The target is an ESAT-6-like protein from Streptosporangiales: MSNSLLGGDPAEMQSMAAQFSQQADQVRTTMANLDREAAKVGTAWTGPGAQRFHDAWQSYRAAFQRMAEELNEASRVITTYRGNIESATR

The starting design is an 80-residue minibinder: SFDDLSPEEQAEYRALESRLRLRALLAEVFAVLDGIEATVDRVRDYLRDVGDAQADEMREALDAIAGHAEEIRGRAERLQ

The two are predicted to dock like this:
């Protein structure tokens, strides 16, 4: 009956949850790409730019991993919230 | 061809190639961060004026994502 949940509907919540889950996958794909490029430093990719990248990636790789985990968690929280609302209105 | 270049020109080509490779990798990072930050903003707008415990939990998750995205962006910008 009601079609408003303070700035969105259940379909919008599902869209946001799906975006976070997809973005977690994108982060993991990007991490895999950066790992591969870092592995080329010293052989196929040389010079000060390559060394700066290698050092920087080693120093904040963990932040990328935590962000992927947090994106998946946010997706689950939104999905649970939508389910609770749907249960309360049935 | 590359082999026809002087040693100095070869070094310049490799330096440029290295910078372009770095820029392409950073562009991918920025695009991912831009998308994430936009989604965080959407959820924050949805939650405006919602005061229950599950909304608070969601805000904490969004803050954690935004904090890591900001850290990654700052480091990536310093590499440019």

The binder lays two helices along a mostly helical site. The target's Phe20, Phe64, Met67 and Leu71 form a hydrophobic middle, with Trp45 and Phe53 toward one end and Glu12, Met16 and Tyr81 toward the other. All structures and binding effects described here are predicted, not measured.

What happens with R42A, which trims an arginine that forms a salt bridge with the target's Glu12, hydrogen-bonds to Gln19 and lies against Met16? The mutant is a poorer predicted binder than the starting design. It cannot be placed reliably, but alanine presumably lacks the reach and charge for those interactions.

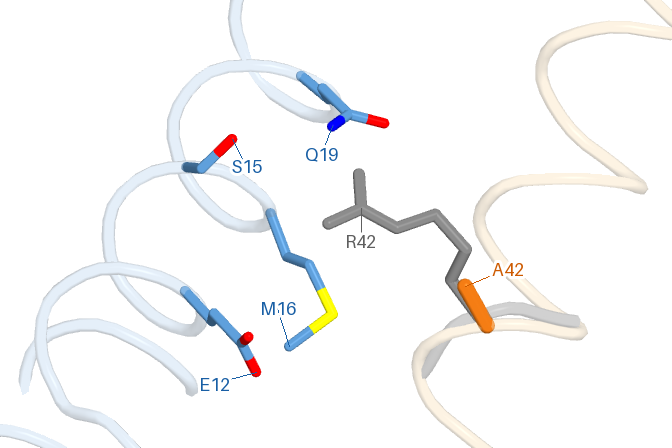
R42A beside target Glu12, Met16 and Gln19, with the old side chain gray, the new one orange and target residues blue. Here and below, any dashes link polar atoms that lie close in one sampled model; the text goes by what most predictions agree on, which may be fewer bonds.

Binder Ile72 nestles among the target's Tyr60, Ala63, Phe64 and Met67, so how does its isomer fare in I72L? The substitution is predicted to weaken binding. The resulting pose is uncertain, though with size and hydrophobicity conserved, branching probably matters.

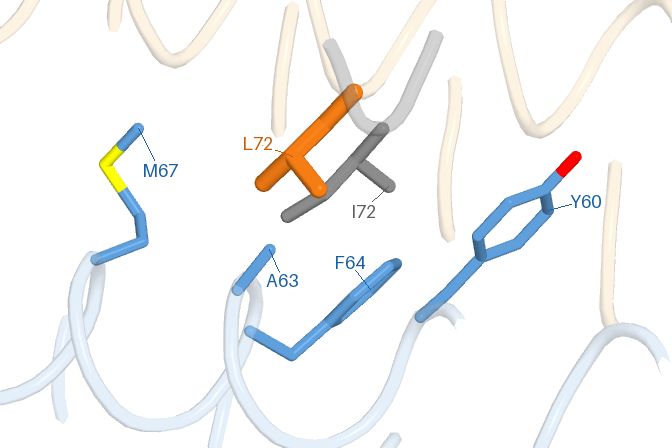
I72L with target Tyr60, Ala63, Phe64 and Met67.

What about the reverse exchange, L22I, where the binder's leucine rests on target Phe53? It is predicted to be helpful, and this mutant becomes the incumbent, the design on which further substitutions are made. Ile22 touches both Phe53 and Trp45 of the target, suggesting that its shape better suits this aromatic pair.

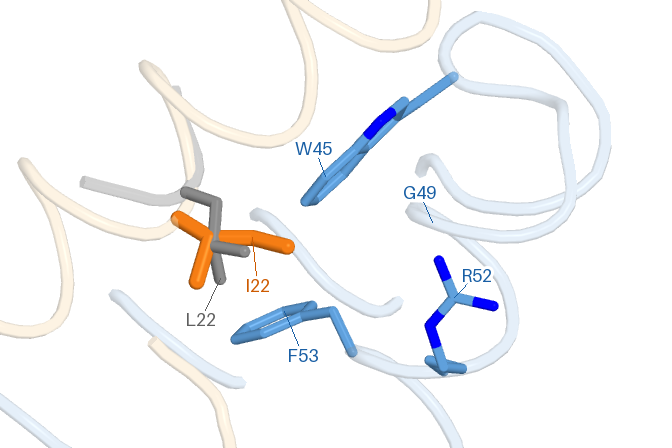
L22I with target Trp45 and Phe53.

Binder Val40 contacts target Phe20 from within the first helix; what does V40P do? It is predicted to destabilize the complex severely. No dependable pose emerges, but proline cannot donate a backbone hydrogen bond and likely disrupts the helix.

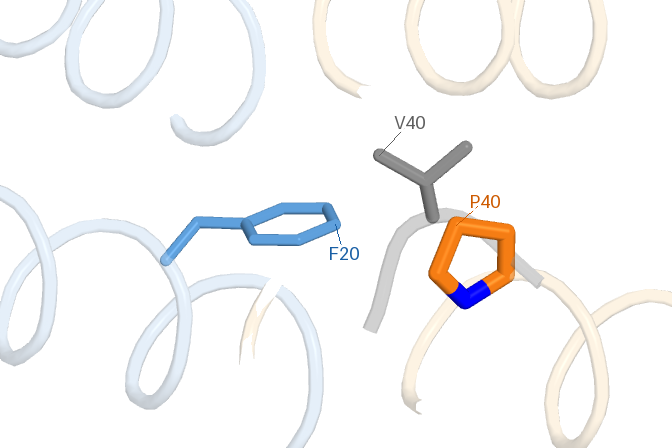
V40P with target Phe20.

Can valine, in R42V, replace an arginine that now engages the target's Glu12, Ser15, Met16 and Gln19? The change is predicted to be harmful. Val42 makes no lasting contact with the target, apparently because it is too short.

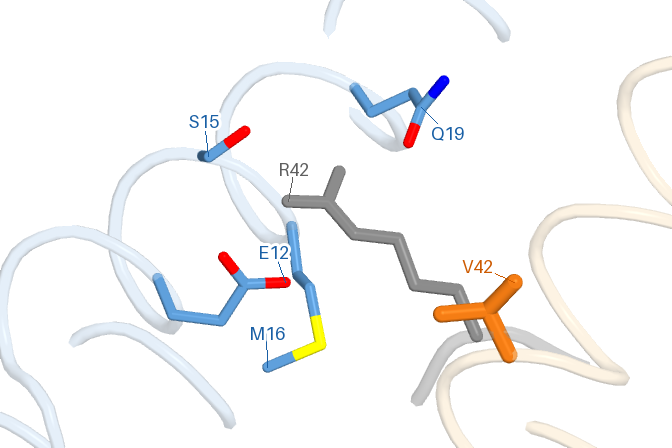
R42V with target Glu12, Ser15, Met16 and Gln19.

How does L25M affect the spot where the binder's leucine meets target Leu34, Glu37 and Phe53? The mutant is a far poorer predicted binder. Without a trustworthy pose the reason is unclear, although flexible methionine may fill this space less well than branched leucine.

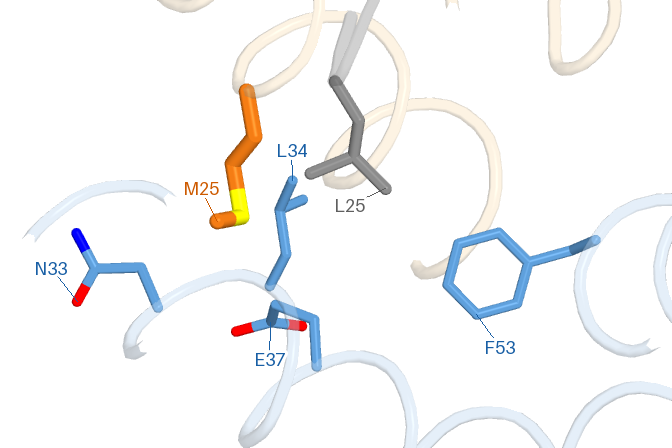
L25M with target Leu34, Glu37 and Phe53.

What if R42F puts a large ring where arginine reaches the target's Glu12, Ser15, Met16 and Gln19? Binding is predicted to weaken. Phe42 leans on Glu12 and Met16, but the salt bridge and hydrogen bonds are gone. Taken with alanine and valine, this suggests that the position needs polar chemistry as well as reach.

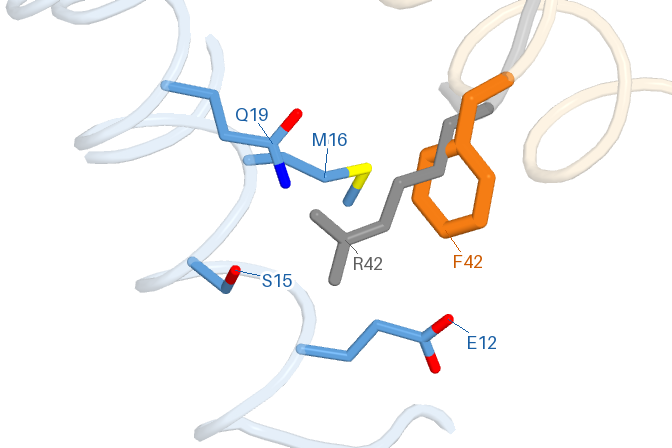
R42F with target Glu12, Ser15, Met16 and Gln19.

Would target Phe20 prefer an aromatic neighbor, supplied by V40F, to the valine it already touches? The substitution is predicted to destabilize the complex. Phe40 finds no stable partner, and hydrogen bonds to target Ser15 and Asn84 disappear elsewhere. The ring may be too bulky to sit where valine does.

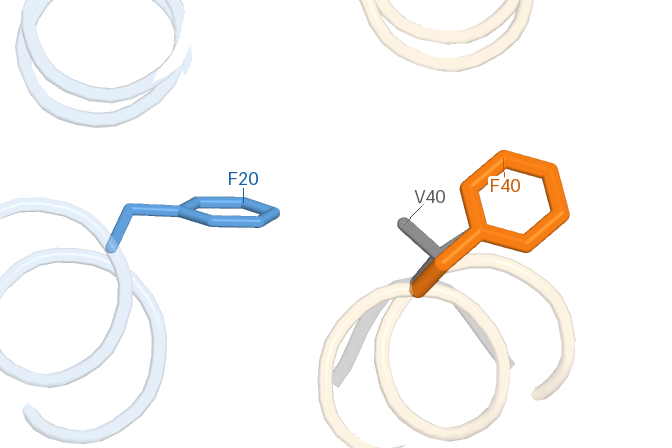
V40F with target Phe20.

Binder Arg21 lies against target Trp45, so what comes of offering that tryptophan a ring through R21F? The result is a poorer predicted binder. Its placement is too uncertain to show why, but nearby target Glu37 may favor a positive charge.

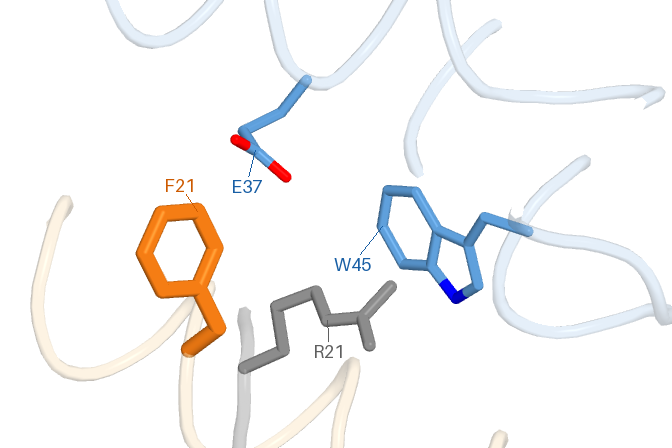
R21F with target Glu37 and Trp45.

What follows when I36K replaces an isoleucine that touches the target's Gln23, Met67 and Leu71? The substitution is predicted to be very harmful. There is no reliable pose to inspect, but burying a charge in the hydrophobic middle is a likely cost.

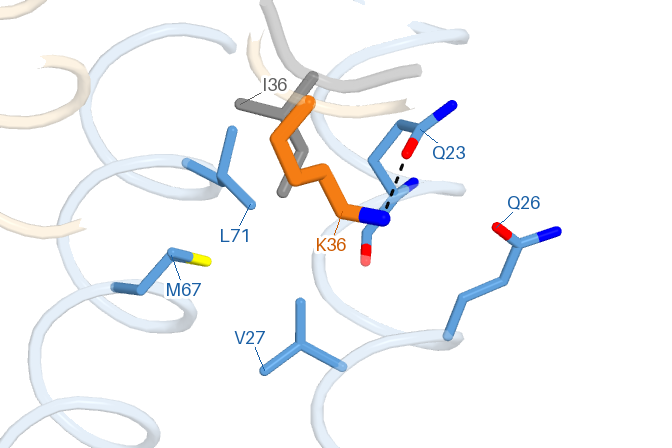
I36K with target Gln23, Met67 and Leu71.

Val50, in the binder's loop, only grazes target Tyr81; does V50R make a difference? It is predicted to strengthen binding greatly, and the incumbent becomes L22I+V50R. Arg50 reaches target Gly7 and hydrogen-bonds to Tyr81, so the longer, polar side chain plausibly secures this end of the interface.

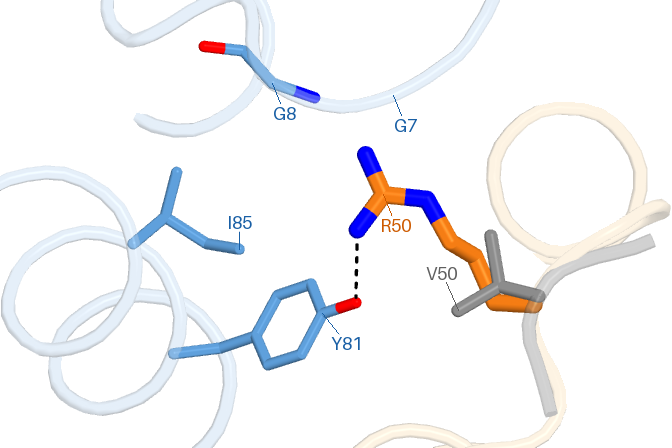
V50R with target Gly7 and Tyr81.

Can H68Q stand in for a histidine that lies along target Arg66 and Met67 and hydrogen-bonds to Glu70? The mutant is a poorer predicted binder than the incumbent. Gln68 retains only the Met67 contact, which suggests that the ring combines packing and hydrogen bonding more effectively here.

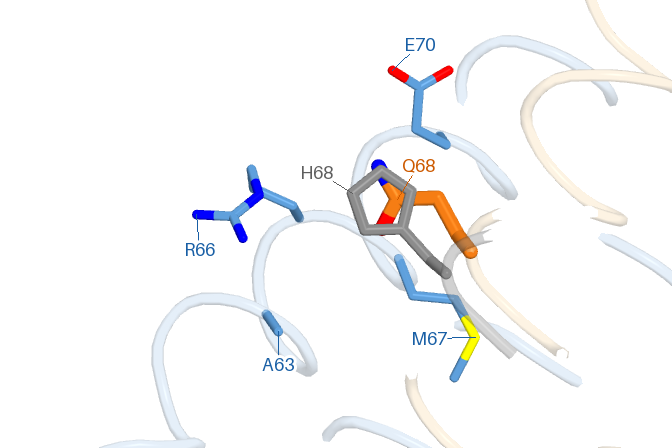
H68Q with target Arg66, Met67 and Glu70.

Binder Ala61 has no consistent contact with the target, so what should we expect from A61R? It is predicted to stabilize the complex, making L22I+V50R+A61R the incumbent. Arg61 settles against target Glu73 and Val77, while the binder's first helix gains contacts with target Gln26 and Thr30. Added packing probably helps, and the acidic surroundings may suit arginine, although it forms no salt bridge in this model.

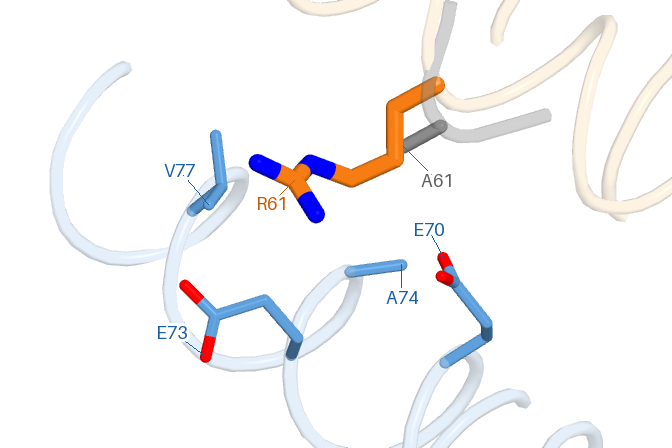
A61R with target Glu70, Glu73 and Val77.

What does S18N do where the binder's small serine sits against target Trp45? It is predicted to weaken binding. Asn18 adds hydrogen bonds to Trp45 and the backbone of target Thr46, yet contacts with target Gln23, Gln26 and Thr30 are lost farther along the helix. The local gain may come at the expense of the wider fit.

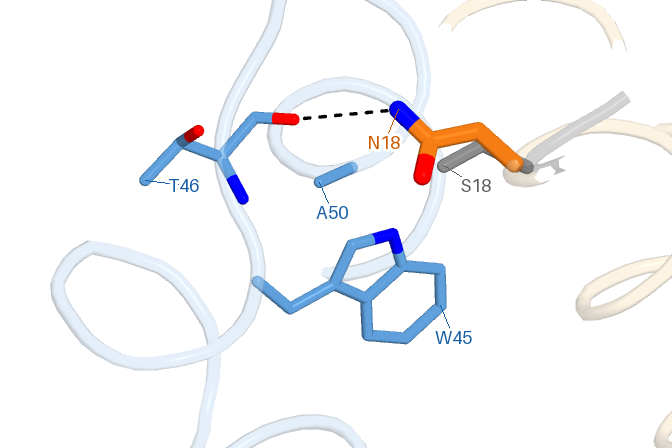
S18N with target Trp45 and Thr46, the old binder overlaid on the new pose.

And S18T, which adds just a methyl group to that serine beside target Trp45? This is also predicted to be harmful. Thr18 touches and hydrogen-bonds to Trp45, but binder Leu25 loses target Thr30, and binder Glu28 loses its hydrogen bonds to Gln26 and Thr30. Both larger residues may nudge the helix out of position.

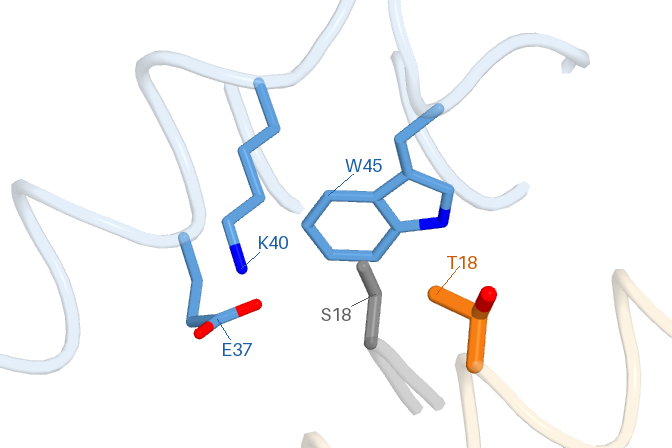
S18T with target Glu37, Lys40 and Trp45.

Binder Arg75 rests on target Tyr60; can the hydrophobic side chain of R75I do the same job? The mutant is a poorer predicted binder. Ile75 still meets Tyr60, so the local contact does not explain the result. Distant contacts shift both ways, and losses at target Gln26 and Thr30 may contribute.

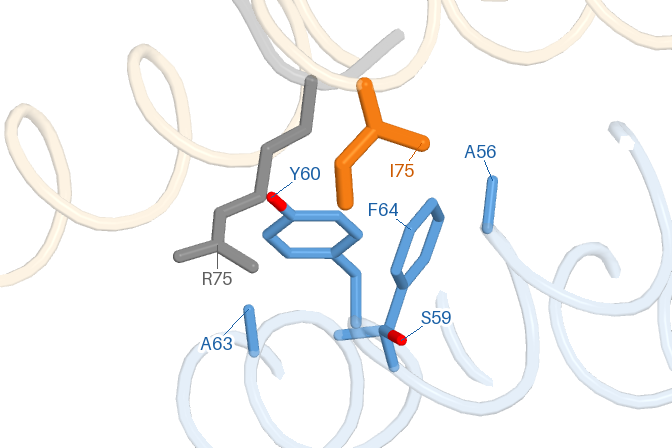
R75I with target Ser59, Tyr60 and Ala63.

The best design is L22I+V50R+A61R, a far better predicted binder than the start: SFDDLSPEEQAEYRALESRLRIRALLAEVFAVLDGIEATVDRVRDYLRDRGDAQADEMRERLDAIAGHAEEIRGRAERLQ

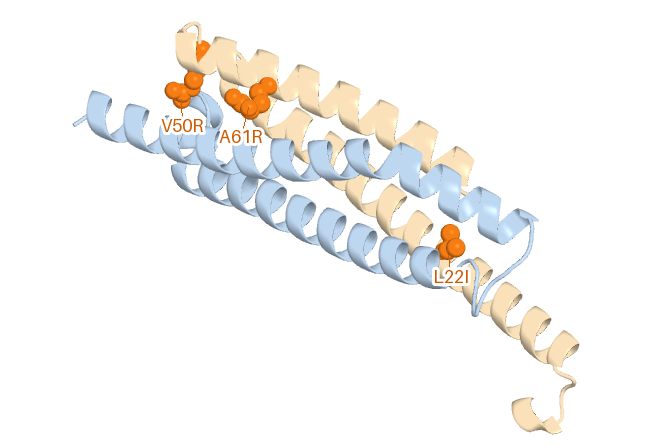
The final complex, with the target pale blue, the binder pale orange and the side chains of L22I+V50R+A61R as orange spheres.

What, then, does this target want? Along the core, the predictions favor branched hydrophobic binder residues of particular shapes: Ile22 against target Trp45 and Phe53, Leu25 against Leu34, Ile36 against Leu71, Val40 against Phe20, and Ile72 against Phe64 and Met67.

Around that core they favor long, polar side chains, with binder Arg42 facing target Glu12, Ser15 and Gln19, and binder Arg61 lying over Glu73 and Val77. Arginine at loop position 50 brings the largest predicted gain, although its contacts with target Gly7 and Tyr81 do not persist in the final model. The binder's Ser18, Arg21, His68 and Arg75 are each preferred to the replacements tried.

The predictions argue against proline within the first helix, charge at position 36, extra bulk at 18 or 40, and trading interface arginines for hydrophobic residues. They also caution against judging a substitution by a new hydrogen bond alone, since contacts elsewhere can be lost in exchange.